Nanobody variants against a branched-chain amino acid ABC transporter substrate-binding protein

The starting design is a 122-residue nanobody (VHH) set against a mostly helical face of a branched-chain amino acid ABC transporter substrate-binding protein from Bacilli. Every structure and every verdict on binding here comes from prediction, not measurement.

Target sequence: MAVIDLDQIDAIGVEDKKLKLLIIDYLDWEYEDMHLDVLQEKINNYLVYLEDKQYIKDYGDNFEKKIIDIHFQHGVSENGLKFLNVLSSQLNDTDIFINIHLPEE

Starting design: EVQLLESGGGEVQPGGSLRLSCAASGFRAAGNPMSWYRQAPGKQREWVSVIKIAGRTEYAESVKGRFTISRDNAKNTLYLQMSSLRAEDTAVYYCTSDVFKFHGGFELIEYWGQGTLVTVKP

A model of the two together, with the target as the first chain:
């Protein structure tokens, strides 16, 4: 079982006035509970980075949106989508957004 | 196990200050909304303040300008700084959070601490 490095941001980029933070999720969904625990912890580390404004020293503070882009190599389970939907609703009054990228058919 | 442990309550004179702490264990305070509630003797429990995801804060009208909620994500601890305390602030103060649990599915479970008593003397 591969373990995602929870203490690292996989990639950061700027597009127009958007700060984009990438999560690369290579895990399949055979062990869903552990996968969701890992994903939640990775997202929480990104949220701390944003909340504590750790990006300002490297990228400044001229962003209209901060986007967490999650690329799922093995799609996302039904419970994974439910989790992400609830988390996204908790962000509704913020400038932080979660986007999901699924593999092509 | 998820636990929320409040501390910092005590007796104080009107106009005084106290800082309440809520040590969280079994989950990350970051990434979850966390709140303070209070219950005075013989009254219904009432919401006091919330710190939301990304650190945004909201306050009940009765405490605005006097109370400050904050969170130290490195210490996994929620705080309530209370100042200009009044007799009507006397209550048991509770820390709460909703926590994601994954056990063959998805649940959002509400946890509460045991409470800490704040008494503002006449």
């Amino acid at each position: 079982m591969a373990v995602i490095d929870l203490d690292q941001i996989d990639a950061i980029g700027v597009e127009d006035k958007k700060l984009k933070l990438l999560i690369i999720d290579y895990l399949d969904w055979e062990y869903e509970d552990m996968h969701l625990d890992v994903l939640q912890e990775k997202i929480n580390n990104y949220l701390v980075y944003l909340e504590d404004k750790q990006y300002i020293k490297d990228y400044g503070d001229n962003f209209e949106k901060k986007i967490i882009d999650i690329h799922f190599q093995h799609g996302v389970s039904e419970n994974g989508l439910k989790f992400l939907n609830v988390l996204s609703s908790q962000l509704n009054d913020t400038d932080i957004f979660i986007n999901i990228h699924l593999p092509e058919e | 196990e998820v636990q929320l442990l409040e501390s910092g309550g005590g007796e104080v004179q009107p106009g005084g200050s106290l800082r309440l702490s809520c040590a969280a264990s079994g989950f990350r305070a970051a990434g979850n909304p966390m709140s303070w509630y209070r219950q005075a003797p013989g009254k219904q429990r009432e919401w006091v303040s919330v710190i939301k995801i990304a650190g945004r804060t909201e306050y009940a009208e009765s405490v605005k300008g006097r109370f400050t909620i904050s969170r130290d994500n490195a210490k996994n601890t929620l705080y309530l700084q209370m100042s200009s305390l009044r007799a009507e602030d006397t209550a048991v103060y509770y820390c709460t959070s909703d926590v994601f649990k994954f056990h063959g599915g998805f649940e959002l479970i509400e946890y509460w601490g045991q409470g800490t008593l704040v008494t503002v003397k006449p």

Numbering is sequential along each chain and follows no antibody scheme. In CDR1, Arg28 forms a salt bridge with target Glu41, and Pro33 rests on target Gln90. In CDR2, Lys52 pairs with target Asp93, Ile53 lies against target Leu47, Gln90 and Leu91, and Arg56 meets target Thr94. Framework residues Arg71 and Asn73 both engage target Glu51. CDR3 gathers Phe100, Phe102 and Phe106 around target Phe83. Mutations are always in the nanobody, and each design is compared with its parent, the best design so far.

The first design combines Ala30→Gln in CDR1 with Phe102→Val in CDR3. Ala30 only grazes target Asn44 and Val48, while Phe102 lies across target Asp33, Leu36, Asp37, Gln40 and Phe83. The design ranks far lower. The prediction cannot place it reliably on the target, so there are no new contacts to read. Losing a well-seated ring is a plausible cause, but the glutamine may share the blame.

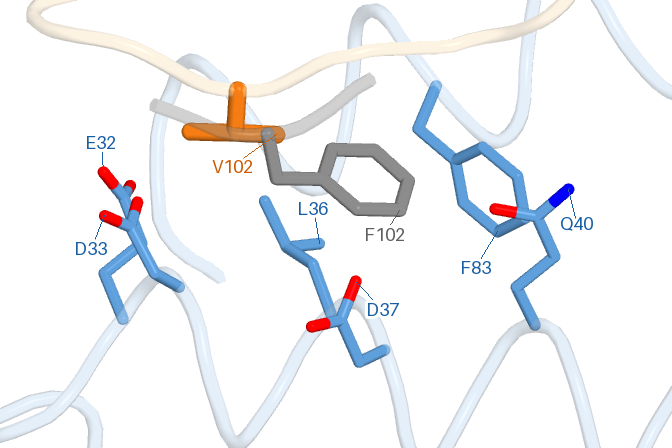
Phe102→Val near target Asp33, Leu36 and Phe83, with the old side chain in gray, the new one in orange and target residues in blue. Each close-up shows one of several predicted models, with close polar atoms joined by dashes; the discussion ignores those that don't recur across predictions.

Ala30→Ile alone changes the small side chain at the edge of target Asn44 and Val48. This design ranks higher and becomes the parent. Ile30 settles against target Asn44, Leu47, Val48 and Glu51, probably covering a nonpolar patch of helix that alanine leaves open. CDR2 adjusts too: Ala54 replaces Arg56 against target Thr94, while Lys52 loses its salt bridge to target Asp93 and the binder's Glu58 no longer sits near that like charge.

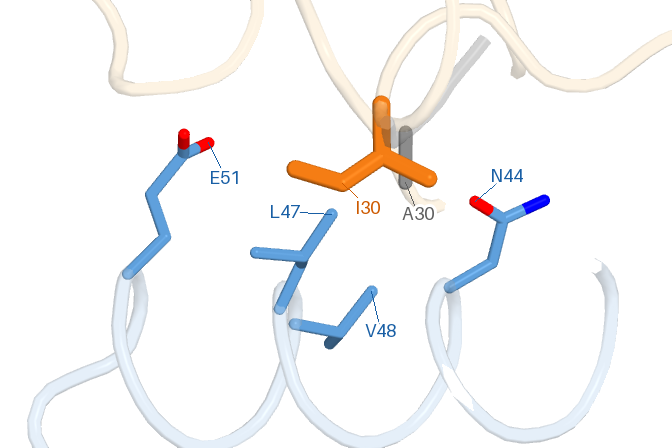
Ala30→Ile with target Asn44, Leu47, Val48 and Glu51.

Ala54→Leu enlarges the CDR2 residue that now touches target Thr94. The rank is essentially unchanged, and the parent stays. Leu54 reaches target Leu47, Glu51 and Ile96, but its neighbour Ile53 loses target Leu47. The leucine may simply be trading one contact for another.

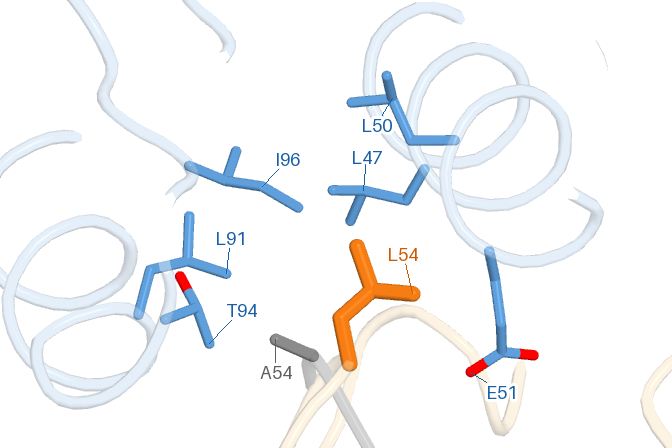
Ala54→Leu among target Leu47, Glu51, Thr94 and Ile96.

Gly31→His adds a side chain where CDR1 brushes target Asn44 and Gln90. The result ranks far below the parent. His31 hydrogen-bonds to target Asn44, Lys52 regains target Asp93, and Ile53 leaves target Leu47. These contacts do not explain so large a drop. The loop may need glycine's small size or backbone freedom.

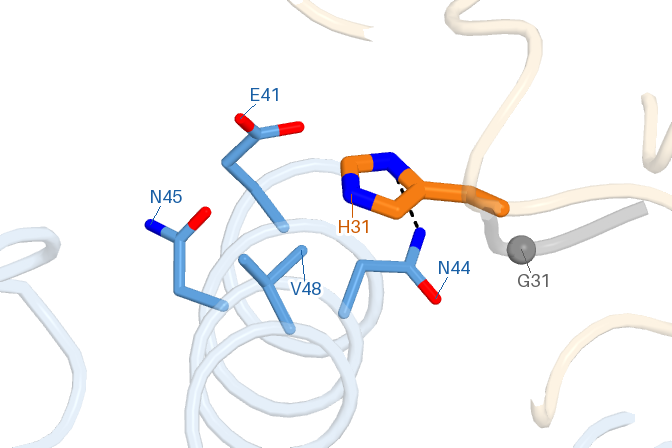
Gly31→His beside target Glu41, Asn44, Asn45 and Val48.

His103→Ser and Ile109→Val are made together in CDR3. His103 has only a glancing contact with target Asp33, and Ile109 has no lasting contact at all. The design ranks level with the parent and is not kept. The new residues stay just as detached, though Arg56 returns to target Thr94. Both positions seem to tolerate these changes because they lie outside the main interface.

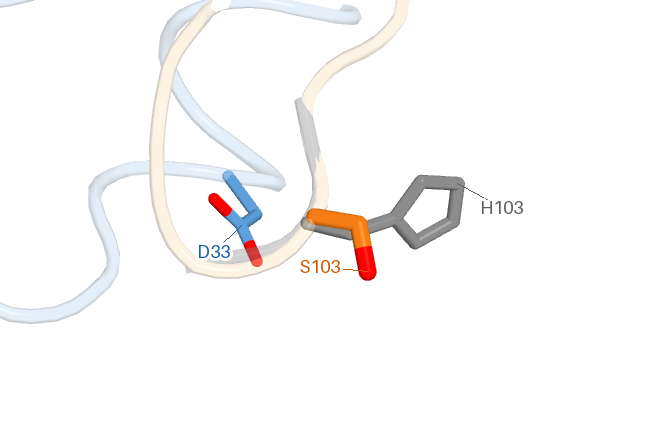
His103→Ser near target Asp33.

Phe106→Asn replaces the CDR3 ring that lies along target Asn79, Lys82, Phe83 and Val86. It ranks lower. Of those partners, Asn106 keeps only Asn79, with a hydrogen bond. His103 moves against target Asp33, but Gly104 loses its backbone bond there, and Phe100 leaves target Gln40 and Gln90. A small amide apparently cannot stand in for a broad ring.

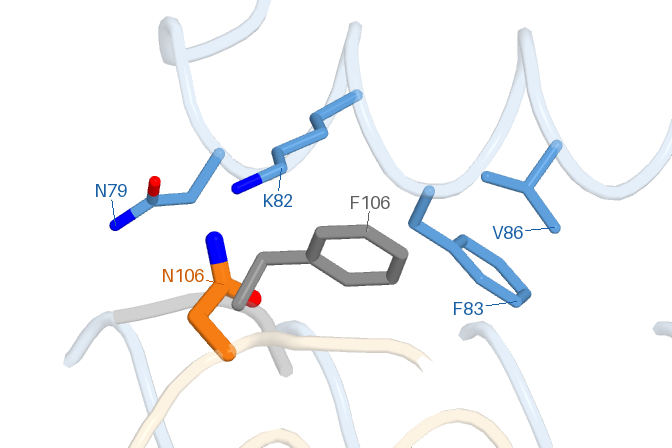
Phe106→Asn with target Asn79, Lys82, Phe83 and Val86.

Phe106→Gly removes the same side chain from that target helix altogether. This design also ranks below the parent. Gly106 hardly reaches target Asn79 and Lys82, and Phe100 and Gly104 suffer the same losses as before. Phe100 and the Gly105 backbone find target Lys82, and Leu108 finds target Val86, but the rearranged loop does not seem to make up for the ring.

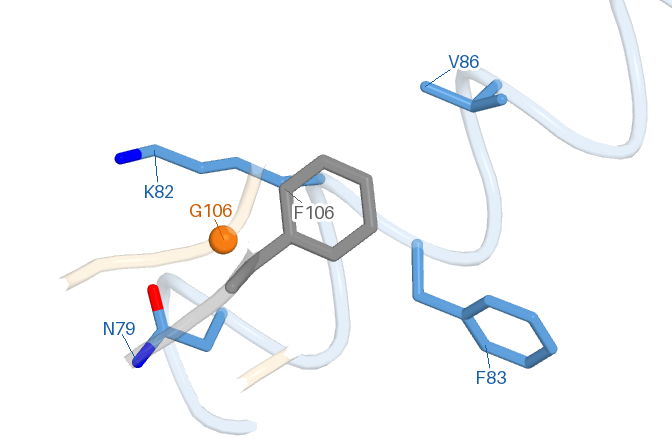
Phe106→Gly beside target Asn79, Lys82, Phe83 and Val86.

Arg28→His alters the CDR1 residue that pairs with target Glu41 and hydrogen-bonds to target Asn45. The design ranks lower. His28 still touches that glutamate and hydrogen-bonds to it, but the salt bridge and the link to the asparagine are gone. Shorter and mostly uncharged, histidine probably lacks both the reach and the charge that suit this spot.

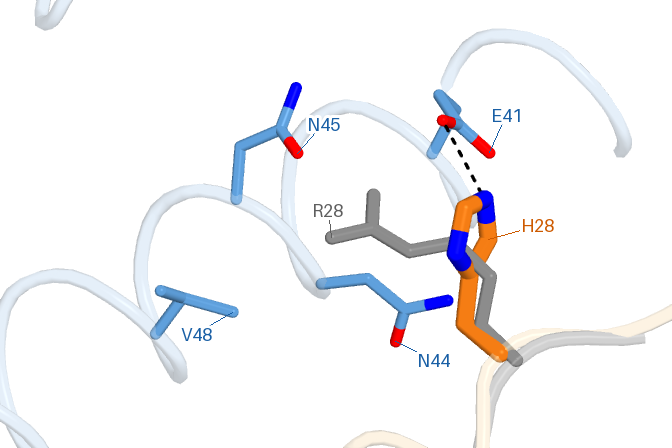
Arg28→His with target Glu41, Asn44 and Asn45.

Ile53→Leu and Ala54→Met change adjacent CDR2 residues. In the parent, Ile53 touches target Leu47, Gln90 and Leu91, and Ala54 touches target Thr94. The pair ranks higher, and both mutations join Ile30 in the new parent. Leu53 keeps target Gln90 and Leu91, Met54 extends over target Leu50, Glu51, Thr94 and Ile96, and the salt bridge from Lys52 to target Asp93 returns. Flexible methionine may fit well into the largely nonpolar surface between helix and strand, though its effect cannot be separated from that of Leu53.

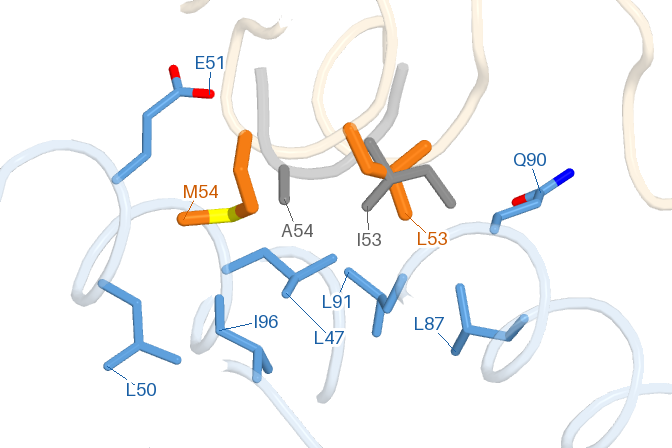
Ile53→Leu and Ala54→Met among target Leu50, Glu51, Gln90, Leu91 and Ile96.

Phe106→Gln puts a longer amide where the ring meets target Asn79, Lys82, Phe83 and Val86. Against the new parent, it ranks lower. Gln106 touches only target Asn79. His103 gains a hydrogen bond to target Asp33, while Phe100 loses target Gln40, Leu87 and Gln90. As with asparagine, the likely cost is the missing aromatic surface.

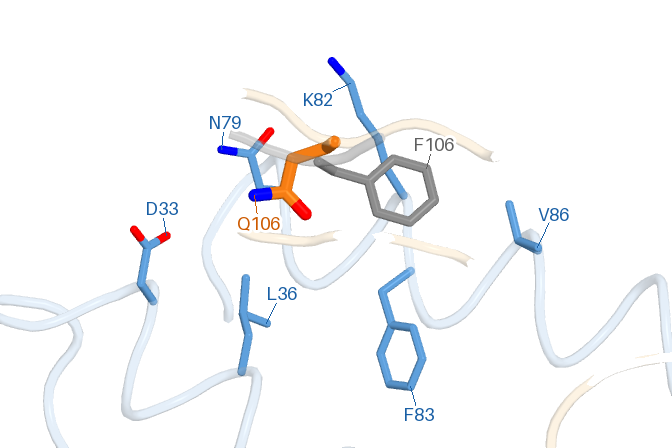
Phe106→Gln near target Asn79, Lys82, Phe83 and Val86.

Phe106→Tyr adds a hydroxyl to the ring facing those same target residues. The design ranks about even with the parent, so phenylalanine stays. Tyr106 sits differently, hydrogen-bonding to target Glu32 and Asp33, touching target Leu36 and Asn79, and making a backbone hydrogen bond with target Lys82. A large aromatic residue seems to serve here in more than one arrangement. Phe100 loses the same contacts as in the glutamine design, which suggests that those losses alone do not set the rank.

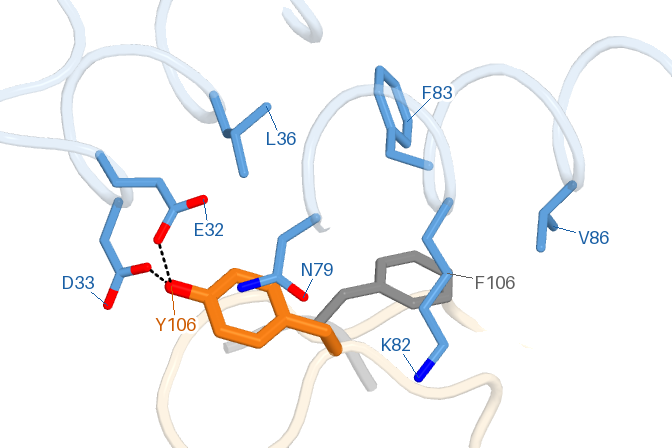
Phe106→Tyr with target Glu32, Asp33, Leu36, Asn79 and Lys82.

Ile30→Leu is paired with Phe100→Val. Ile30 covers target Asn44, Leu47, Val48 and Glu51, and Phe100 spans target Gln40, Phe83, Val86, Leu87 and Gln90. The rank falls sharply. Leu30 retains only target Val48, and Val100 only target Phe83. Leucine is the same size as isoleucine, so its poorer coverage may reflect its different branching. With both loops losing contact, the drop cannot be assigned to either mutation.

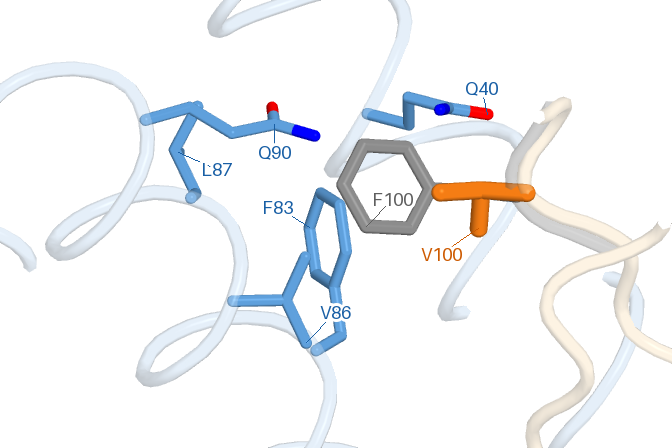
Phe100→Val among target Gln40, Phe83, Val86, Leu87 and Gln90.

Leu53→Asn and Arg56→Tyr both lie in CDR2. Leu53 rests on target Gln90 and Leu91. In this parent, Arg56 lies against target Asp93 and Thr94, with a salt bridge to the aspartate and a hydrogen bond to its backbone. The design ranks lower. Tyr56 keeps both neighbours but neither polar bond, Asn53 faces target Leu47 and Leu91, and Met54 trades target Thr94 for a backbone hydrogen bond with target Glu51. The lost charge pair and an amide placed among leucines could each be costly.

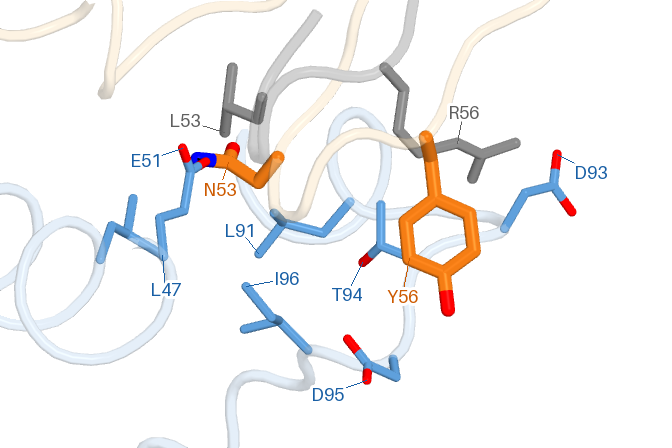
Leu53→Asn and Arg56→Tyr with target Leu47, Leu91, Asp93 and Thr94.

Arg28→Lys comes with Met54→Val. Arg28 engages target Glu41 and Asn45, while Met54 covers target Leu50, Glu51, Thr94 and Ile96. This combination ranks much lower than the parent. Lys28 preserves only the salt bridge to target Glu41, and Val54 reaches only target Glu51 and Ile96. Each mutation keeps the general chemistry of its position, so length and shape probably matter at one or both.

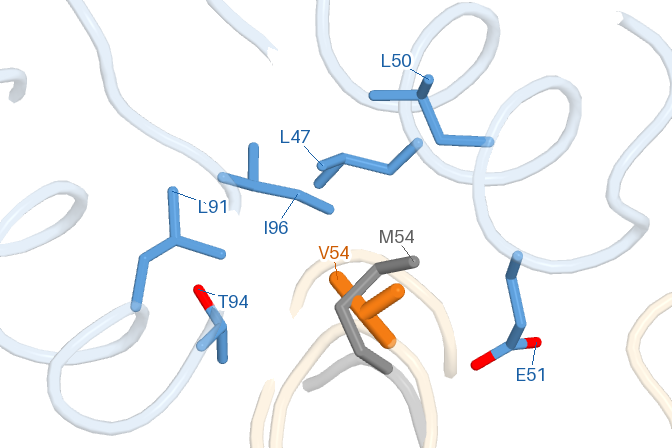
Met54→Val near target Leu50, Glu51, Thr94 and Ile96.

Ile30→Tyr and Leu53→Thr change the residues that sit, respectively, on the target helix around Val48 and on target Gln90 and Leu91. Together they rank far lower. Tyr30 keeps the isoleucine's partners and adds a hydrogen bond to target Glu51, while Thr53 touches only target Leu47. The salt bridges from Lys52 to target Asp93 and from Arg71 to target Glu51 both disappear. The bulky ring may disturb its surroundings, or threonine may leave too much nonpolar surface uncovered.

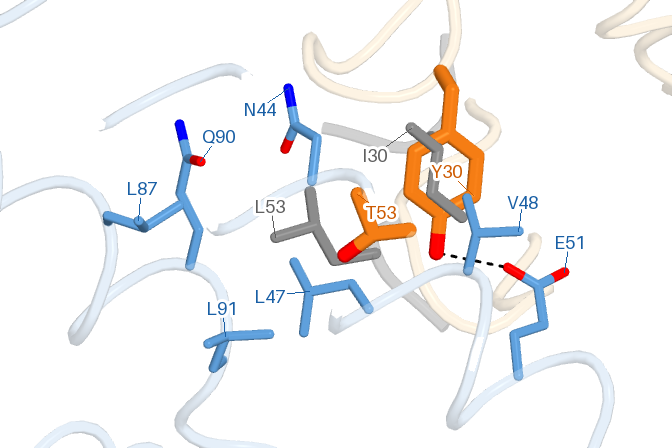
Ile30→Tyr and Leu53→Thr among target Leu47, Val48, Glu51, Gln90 and Leu91.

Phe100→Ile and Phe102→Tyr alter the rings that share target Gln40 and Phe83, the first extending toward target Gln90 and the second toward target Asp33. The design ranks below the parent. Ile100 touches just target Phe83 and Val86, Tyr102 just target Leu36 and Phe83, and Phe106 loses target Asn79. The added hydroxyl may unseat the ring at 102, although the isoleucine could also contribute.

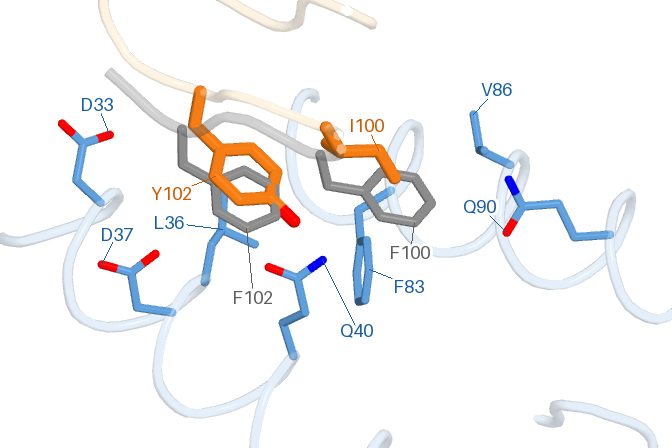
Phe100→Ile and Phe102→Tyr with target Asp33, Leu36, Gln40, Phe83 and Val86.

Arg28→Phe and Phe106→Ile replace the partner of target Glu41 and Asn45 and the ring on target Asn79, Lys82, Phe83 and Val86. The result is a lower rank. Phe28 leans on target Glu41 and Asn44 without polar bonds, and Ile106 falls short of target Val86. New backbone hydrogen bonds appear elsewhere, but Lys52 loses its salt bridge. The outcome fits the earlier single mutations, which point to arginine at 28 and an aromatic ring at 106.

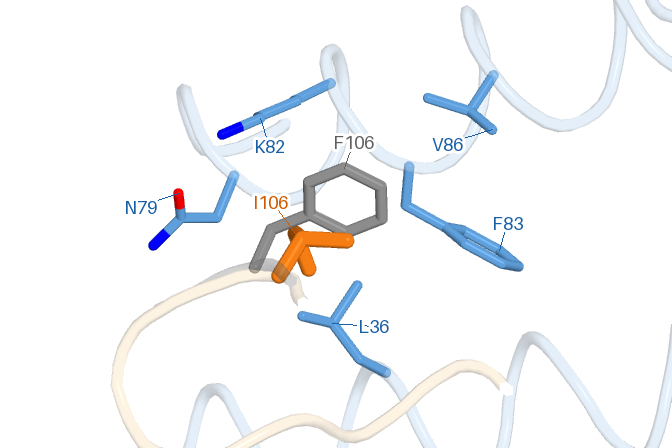
Phe106→Ile beside target Asn79, Lys82, Phe83 and Val86.

Arg28→Tyr and Ile30→Val both face one target helix, where Arg28 holds its Glu41 and Asn45, and Ile30 covers its Asn44, Leu47, Val48 and Glu51. This design ranks lower. Tyr28 touches target Glu41 and Asn44 and hydrogen-bonds to the glutamate, but it cannot form a salt bridge. Val30 keeps all of isoleucine's partners except target Glu51. The lost charge, the shorter side chain or both may be responsible.

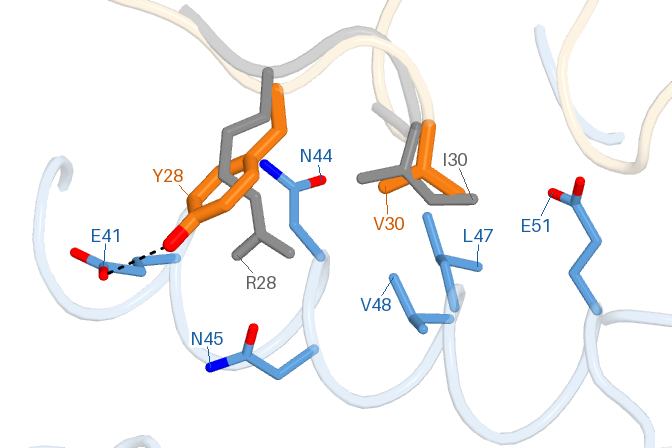
Arg28→Tyr and Ile30→Val with target Glu41, Asn44, Asn45, Val48 and Glu51.

Phe100→Pro and Gly104→Asn are combined in CDR3. Phe100 touches target Gln40, Phe83, Val86, Leu87 and Gln90, and the Gly104 backbone hydrogen-bonds to target Asp33. The design ranks higher, and both mutations are kept. Pro100 touches only target Phe83, Asn104 makes no lasting contact, and Phe106 gains a backbone hydrogen bond to target Asn79. The contacts, mostly losses, do not explain the rise. Both mutations restrict the backbone and might steady the loop that presents Phe102 and Phe106, but neither is tested alone.

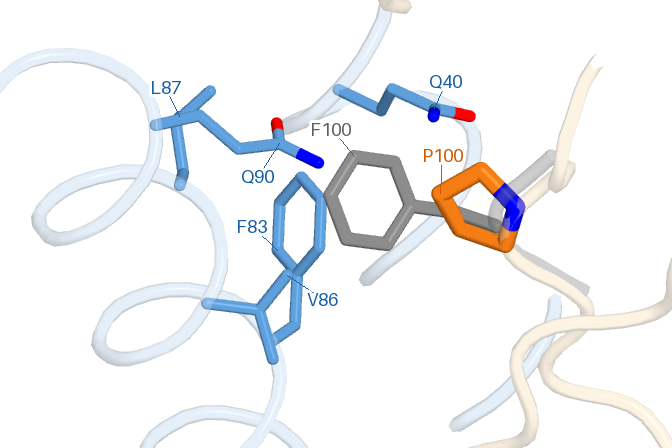
Phe100→Pro near target Gln40, Phe83, Val86, Leu87 and Gln90.

That design is the best of the series. It carries Ala30→Ile, Ile53→Leu, Ala54→Met, Phe100→Pro and Gly104→Asn, ranks far higher than the start, and has a confidently predicted interface.

Final design: EVQLLESGGGEVQPGGSLRLSCAASGFRAIGNPMSWYRQAPGKQREWVSVIKLMGRTEYAESVKGRFTISRDNAKNTLYLQMSSLRAEDTAVYYCTSDVPKFHNGFELIEYWGQGTLVTVKP

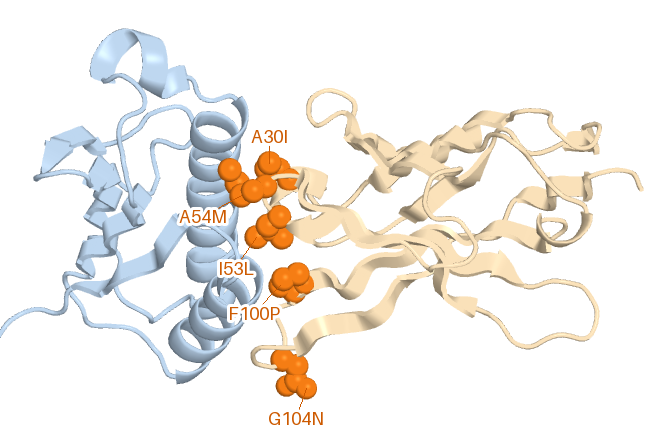
The whole final complex, with the target in pale blue, the nanobody in pale orange and the side chains that differ from the start as orange spheres.

Against this target, the predictions favor well-fitted nonpolar side chains on the helices, with positive charges beside the acidic residues. In CDR1 that means arginine at 28 for target Glu41 and Asn45, isoleucine at 30 over target Leu47 and Val48, and glycine kept at 31. In CDR2 they favor leucine at 53 together with methionine at 54, covering target Leu91, Leu50 and Ile96. Around these, the best design keeps Lys52 and Arg56 on target Asp93, and framework Arg71 and Asn73 on target Glu51.

In CDR3, the predicted interface rests on phenylalanine at 102 and an aromatic ring at 106, either phenylalanine or tyrosine. The ring at 100 is dispensable when proline arrives together with Asn104, although designs with valine or isoleucine there rank lower alongside other mutations. Positions 103 and 109 tolerate the changes tried. The clearest things to avoid are histidine at 28 or 31 and glycine or an amide at 106. Paired mutations also argue, less directly, against small polar residues at 53, valine at 54, and replacing Ile30, Arg56 or Phe102. In these predictions, a new hydrogen bond seldom repays the loss of a salt bridge or a well-placed ring.